Mutating a minibinder against a predicted bacterial acetyltransferase

The target is a predicted acetyltransferase from bacteria, possibly a single domain of it: MNNVSLVEWRDEYRKDFISLSIEWLEKYVSVEPVDLEILNNPEEYILSPGGAIFFAQIDNENVGTVAMIPKSDGNFELAKLAVTEKCKGKKIGNILMEKGIAFARERGAKKVILFTTGTLVAAVNLYRKYGFVEVELQDNKYLEADIRMELQLK

The starting design is a 92-residue minibinder: QSILEQYELLIEIAEEKFAELQRAVEESGFGFGDLRRKMDEQARALAEFRREVDNEEAAEGLTLEDFAREFQAGRELYLEFERELEAARAAQ

Co-folded model of the target and the binder:
């Protein structure tokens, strides 16, 4: 079993952030212009406002990523959770989600939100395992997403 | 990053993903005649799109919707490959 390391955003990881996210989007849903706007502008949409981007590494290669997008109410959206296909089945998605949840908790957030689609049964089941519950769909910016889920932290 | 730098990064990724699909089709060992024709068409479309990205004046006319369409075209070929591969293996 290869060791998995967690690292934070560095400018040299920019291409990996985009490529990993697009790989996931192409496999499971589709790439929308709103996805590309966020992926091309992580400083503006994620980092400068107080969010974070994490990567999972194996052998110094980024094999997965997750973004914690800050919301105006002090909470975070867990987004762009992607793991390369060659590393599926190694629980990397769990590790990344746990890191994102821990980050939100450390920042004093009351909840974490996410958007997904009901056809992604395995992803929805994973979110439920971590305590996410489906709520009313509000503030959705993704055409391919039809489910909003929330995890209460406080 | 400037918009032109962003576009260069996106087209690089699209080209890499398409090349990866080409290798996967080749390595499968199956003919996939109709799929290969579609892939040849996409290769030409992607080369033309690359030329637009490389021409500063033409690139100023591009939008993120143009890139999303190119990724969608690649995705459709990937999905078709998966379907054809499954069918070919089941027939063995």
């Amino acid at each position: 079993m290869n060791n998995v390391s967690l690292v934070e955003w560095r400018d040299e990881y920019r291409k990996d952030f985009i490529s990993l996210s697009i790989e996931w989007l192409e496999k499971y849903v589709s790439v929308e212009p709103v996805d590309l706007e966020i992926l091309n502008n992580p400083e503006e949409y994620i980092l400068s406002p107080g969010g974070a981007i994490f990567f999972a590494q194996i052998d110094n290669e980024n094999v997965g990523t997750v973004a914690m997008i800050p919301k105006s109410d002090g909470n975070f959206e867990l987004a762009k959770l992607a793991v390369t296909e060659k590393c599926k089945g190694k629980k990397i998605g769990n590790i990344l989600m746990e890191k994102g949840i821990a980050f939100a908790r450390e920042r004093g957030a009351k909840k974490v939100i996410l958007f997904t689609t009901g056809t992604l049964v395995a992803a929805v089941n994973l979110y439920r395992k971590y305590g996410f519950v489906e709520v009313e769909l509000q503030d959705n910016k993704y055409l391919e997403a039809d489910i909003r889920m929330e995890l209460q932290l406080k | 990053q400037s918009i032109l730098e962003q576009y260069e990064l996106l087209i690089e990724i699209a080209e890499e993903k398409f090349a990866e699909l080409q290798r996967a089709v080749e390595e499968s060992g199956f003919g996939f005649g109709d799929l290969r024709r579609k892939m040849d068409e996409q290769a030409r479309a992607l080369a033309e799109f690359r030329r637009e990205v490389d021409n500063e004046e033409a690139a100023e006319g591009l939008t993120l919707e143009d890139f999303a369409r190119e990724f969608q075209a690649g995705r459709e070929l990937y999905l078709e490959f998966e379907r054809e591969l499954e069918a070919a293996r089941a027939a063995q």

The site runs from target R14 to N41, across helices and loops. It combines nonpolar residues (I18, I22, V31, P33, L36) with basic R14 and K15 and acidic E23 and E26. The binder meets it mainly with helices 1 and 4. Each round makes one mutation in the running best, which at first is the starting design. Every structure and change in binding described here is computed, not measured.

1. What does K17R do to predicted target engagement? It probably strengthens it. In binder helix 1, K17 rests against target I22 and E23. Arginine gives up I22, keeps E23 and reaches target E26, forming a salt bridge. Its longer reach and broad, positively charged tip plausibly suit this acidic patch better than lysine does. K17R is carried forward.

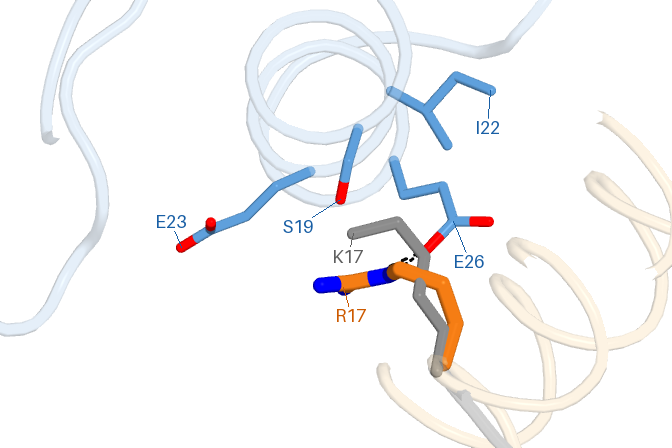
K17R is shown with the old side chain in gray, the new one in orange, and target S19, I22, E23 and E26 in blue. Here and below, any dashes link polar atoms that lie close in one sampled model; a bond that most other predictions lack is treated as absent in the text.

2. Is E16D expected to improve, impair or maintain binding? It likely maintains it. Binder E16, in helix 1, forms a salt bridge with target K15, and the shorter aspartate does the same. This charge pair seems to tolerate a small difference in reach. The running best keeps E16.

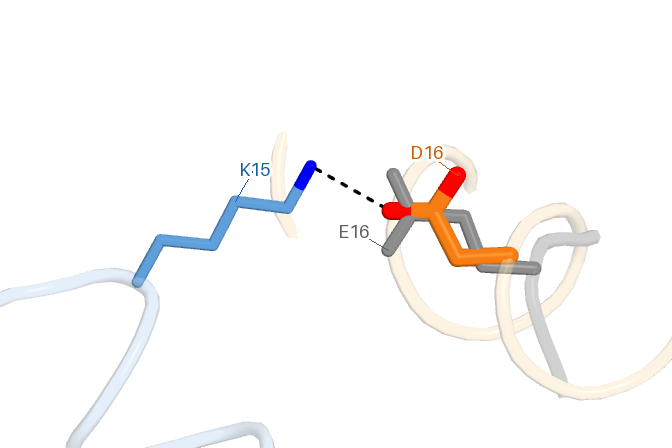
E16D is shown with target K15.

3. Does the R75P variant retain less predicted affinity than the running best? Yes, it retains less. In binder helix 4, R75 hydrogen-bonds to the backbone of target E26 and V29 and lies against both, as well as S30. Proline only touches E26. Elsewhere, binder Q1 and Q72 gain hydrogen bonds to target R14 and the V31 backbone, respectively, while binder E82 loses a salt bridge with target K27. Losing arginine's hold on the target loop is a likely cause, and proline may also strain the helix. R75 stays.

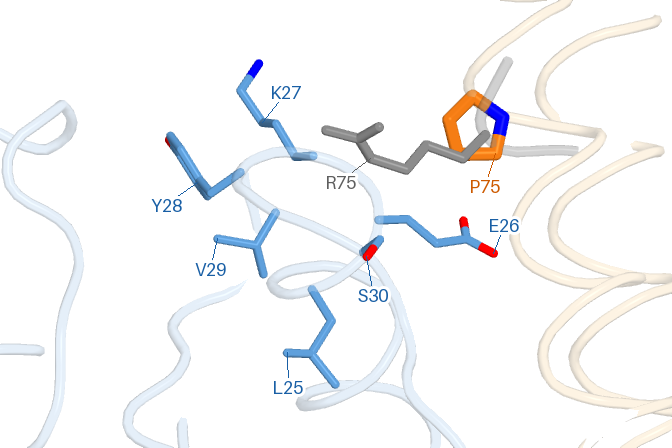
R75P is shown with target L25, E26, K27, Y28, V29 and S30.

4. What consequence would you predict for target engagement from Y78R? Probably stronger engagement. Binder Y78, in helix 4, only grazes target K27, and arginine has similarly faint contact with target E26, so the contacts do not explain the gain. Attraction between the new positive charge and that glutamate is one possibility. Y78R joins K17R in the running best.

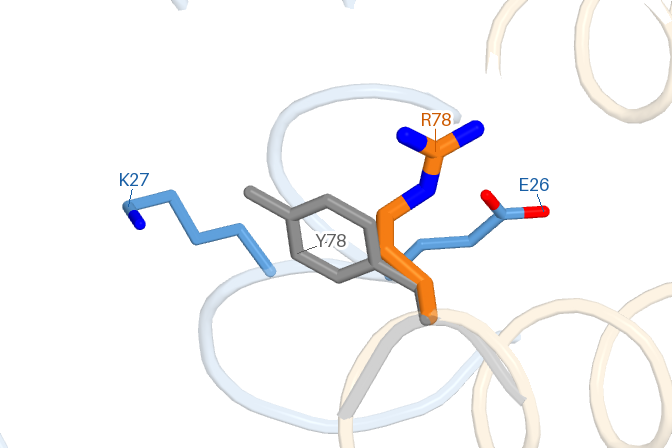
Y78R is shown with target E26 and K27.

5. Does Q1M improve, impair or maintain modelled binding? It likely maintains it. At the binder's N-terminus, Q1 touches target R14 and hydrogen-bonds to it, whereas methionine only touches it. Binder Q6 also loses its hydrogen bond to the target N40 backbone, and binder L64 its contact with target P33. A hydrogen bond from a chain end may be worth little, since termini tend to be mobile and exposed to water. Q1 stays.

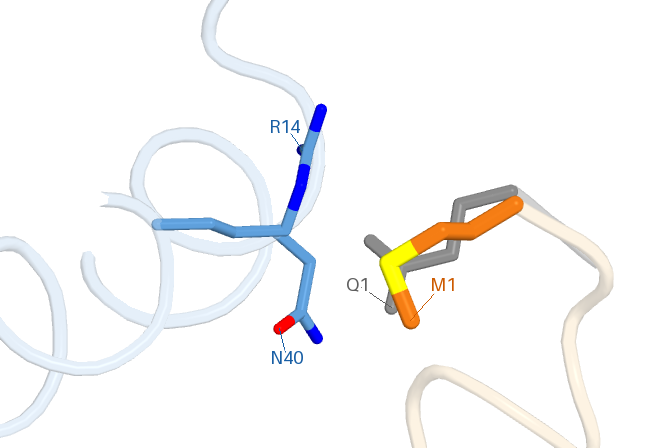
Q1M is shown with target R14 and N40.

6. Does the F71W variant have less computed affinity than the running best? Yes, far less. Binder F71, in helix 4, sits among target I22, V31 and L36. Tryptophan keeps I22 and V31 and adds contact and a hydrogen bond with target E26, but loses L36. Binder L10 and L64 also part from target L36 and P33, respectively. The larger ring seems to disturb a shared hydrophobic cluster, at a cost the new hydrogen bond cannot repay. The mutation is dropped.

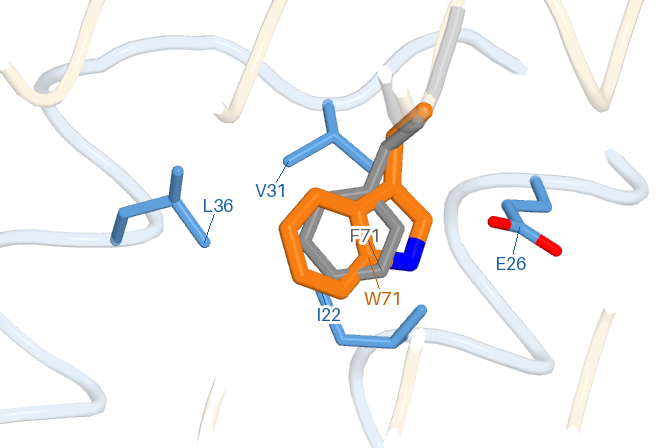
F71W is shown with target I22, E26, V31 and L36.

7. How does F71V affect predicted engagement? It probably weakens it greatly. Valine touches target E26 and V31 but misses I22 and L36, both of which phenylalanine reaches. Binder L10 again loses target L36, binder Q6 its bond to the target N40 backbone, and binder R17 its packing against target E26. Binder Q72 gains contact with target S30 and a hydrogen bond to the V31 backbone. Since a larger and a smaller residue both lose L36, fit appears to matter more than hydrophobicity alone. F71 stays.

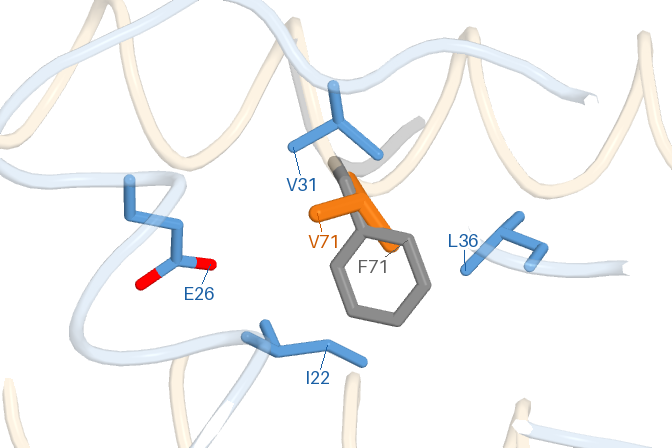
F71V is shown with target I22, E26, V31 and L36.

8. Would you estimate that E41A improves, impairs or maintains binding? The prediction is that it maintains it. This position in binder helix 2 makes no lasting contact with the target as either glutamate or alanine, which is presumably why removing its charge matters little. The running best is unchanged.

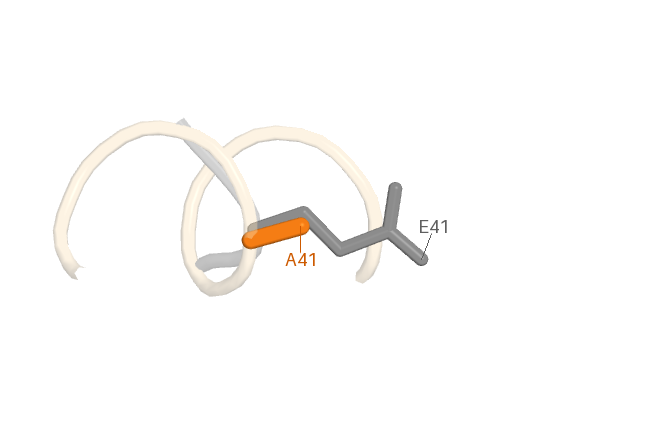
E41A is shown, with no target residue close enough to draw.

9. Is the Q42Y variant predicted to hold less affinity than the running best? No, it holds about the same. Neither glutamine nor tyrosine at this spot in binder helix 2 steadily meets the target, so the aromatic ring has no evident partner there. Binder R17 and L64 stop packing against target E26 and P33, respectively, without a clear penalty. Q42 stays.

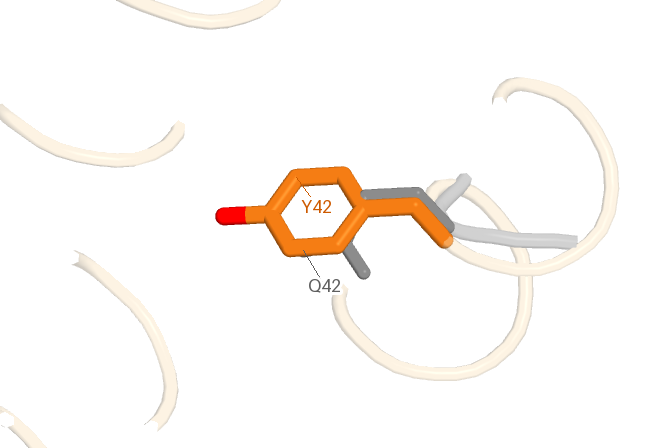
Q42Y is shown, with no target residue near enough to appear.

10. What is the expected effect of E70I on engagement? Probably no change. Binder E70 adjoins F71 in helix 4, yet neither it nor isoleucine keeps contact with the target. Successive side chains in a helix point about 100 degrees apart, so the neighbour of an interface residue can miss the interface. E70I is not kept.

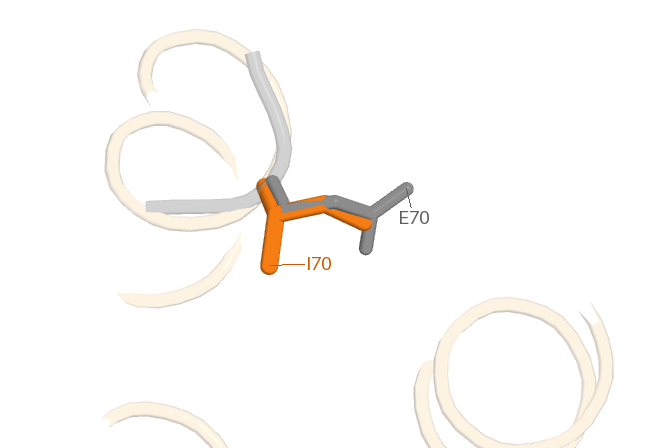
E70I is shown, with no target residue within drawing range.

11. Does Y7H raise, lower or preserve computed binding? It likely preserves it. In binder helix 1, position 7 follows Q6, which touches target N40, but it has no persistent target contact as either tyrosine or histidine. The target appears indifferent to this exchange of rings, and Y7 stays.

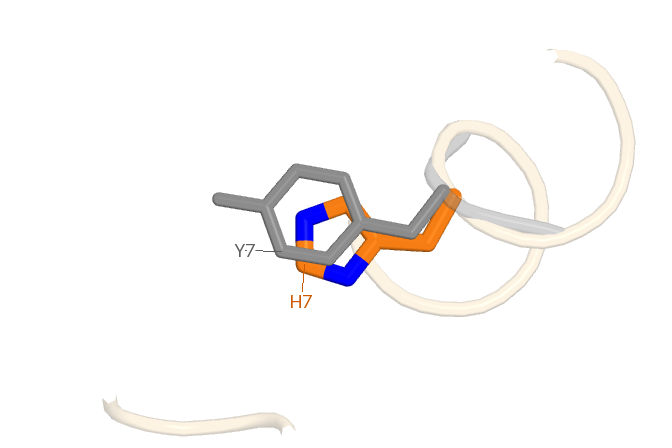
Y7H is shown, with no target residue close enough to include.

12. Does the I13F variant retain less modelled affinity than the running best? Yes, much less. Binder I13, in helix 1, nestles against target K15, I18 and S19. Phenylalanine keeps these and adds target I22. However, binder Q1 and L9 stop packing against target R14, and binder Q6 loses its bond to the target N40 backbone. The bulky ring may lever the start of the helix away, so an added local contact need not mean a better overall fit. I13 stays.

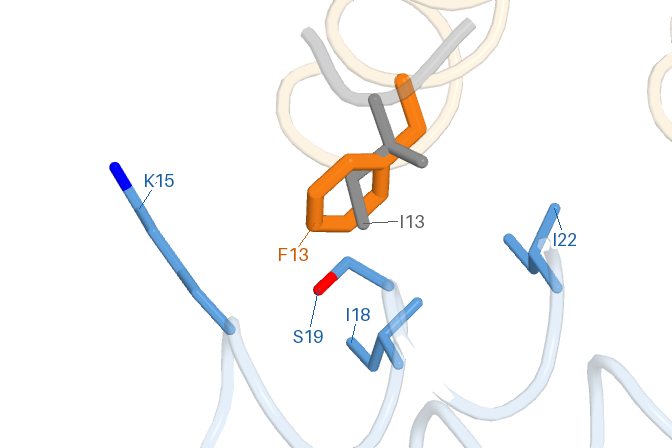
I13F is shown with target K15, I18, S19 and I22.

13. What does E60L mean for predicted engagement? Probably no change. In binder helix 3, neither glutamate nor leucine holds a contact with the target. The hydrogen bond from binder Q6 to the target N40 backbone disappears here too, which suggests that its loss alone does not explain the large setbacks of F71V and I13F. The running best keeps E60.

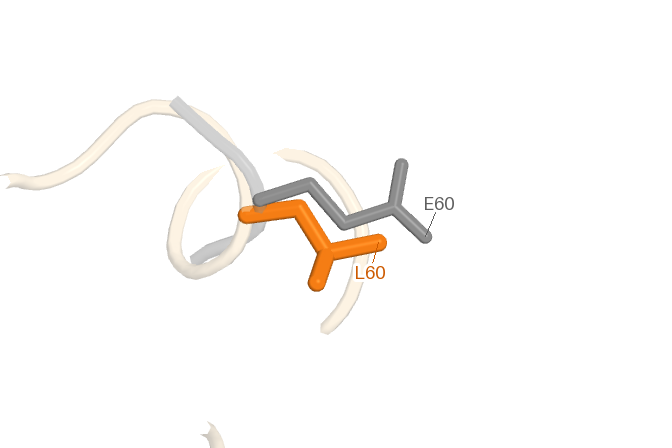
E60L is shown, with no target residue near enough to draw.

14. Is R75H predicted to improve, impair or maintain binding? It likely impairs it severely. Histidine preserves the hydrogen bond to the target E26 backbone, but loses the one to V29 and arginine's packing along E26, V29 and S30. Like proline, it seems too short to reach along the target loop, though the contacts do not explain why it fares worse than proline. R75 stays.

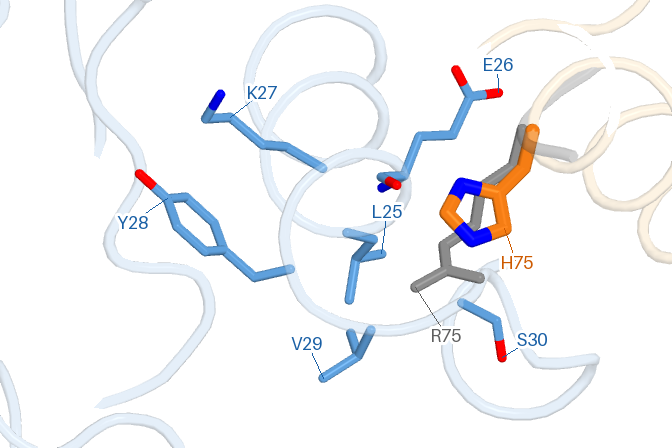
R75H is shown with target L25, E26, K27, Y28, V29 and S30.

15. Does the E16P variant have less predicted affinity than the running best? Yes, far less. Binder E16 pairs with target K15, whereas proline has no stable target contact, and binder L64 also loses target P33. Aspartate keeps the salt bridge and is tolerated, so the charge may matter. But proline also lacks a backbone NH and may distort helix 1, and this round cannot separate the two effects. E16 stays.

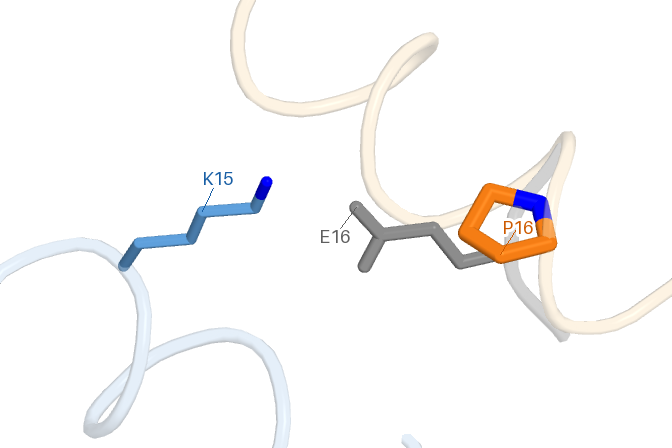
E16P is shown with target K15.

The overall best design is K17R/Y78R, which has a confidently modelled interface and is predicted to bind far better than the start: QSILEQYELLIEIAEERFAELQRAVEESGFGFGDLRRKMDEQARALAEFRREVDNEEAAEGLTLEDFAREFQAGRELRLEFERELEAARAAQ

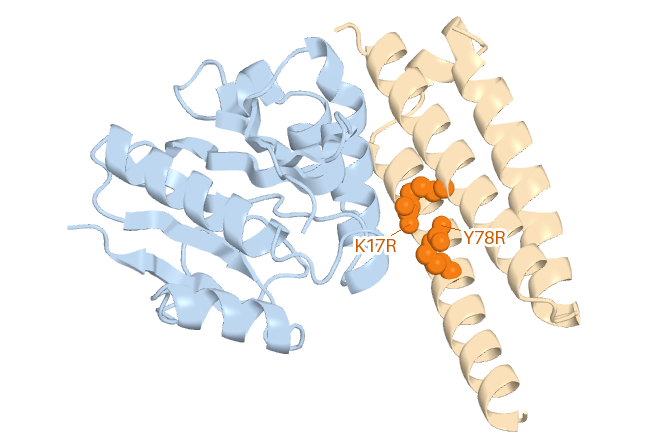
The final complex is shown with the target in pale blue, the binder in pale orange, and the K17R/Y78R side chains as orange spheres.

So what does this target want from a binder? The predictions favor closely fitted nonpolar side chains: phenylalanine at binder position 71 against target I22, V31 and L36, and isoleucine at 13 against target K15, I18 and S19. Binder L9, L10, L64 and A68 extend this surface, though no round tests them.

Around target E26, the predictions favor arginine: at binder position 17 for a salt bridge, at 75 for hydrogen bonds to the target backbone, and at 78 for reasons that remain unclear. Target K15 pairs with binder E12 and with an acidic residue at 16, where glutamate and aspartate do about equally well.

The mutations tried at binder positions 1, 7, 41, 42, 60 and 70 make little predicted difference. The changes the predictions warn against are a bulky ring at 13, tryptophan or valine at 71, a shorter replacement for R75, and proline at 16 or 75 in the helices that face the target.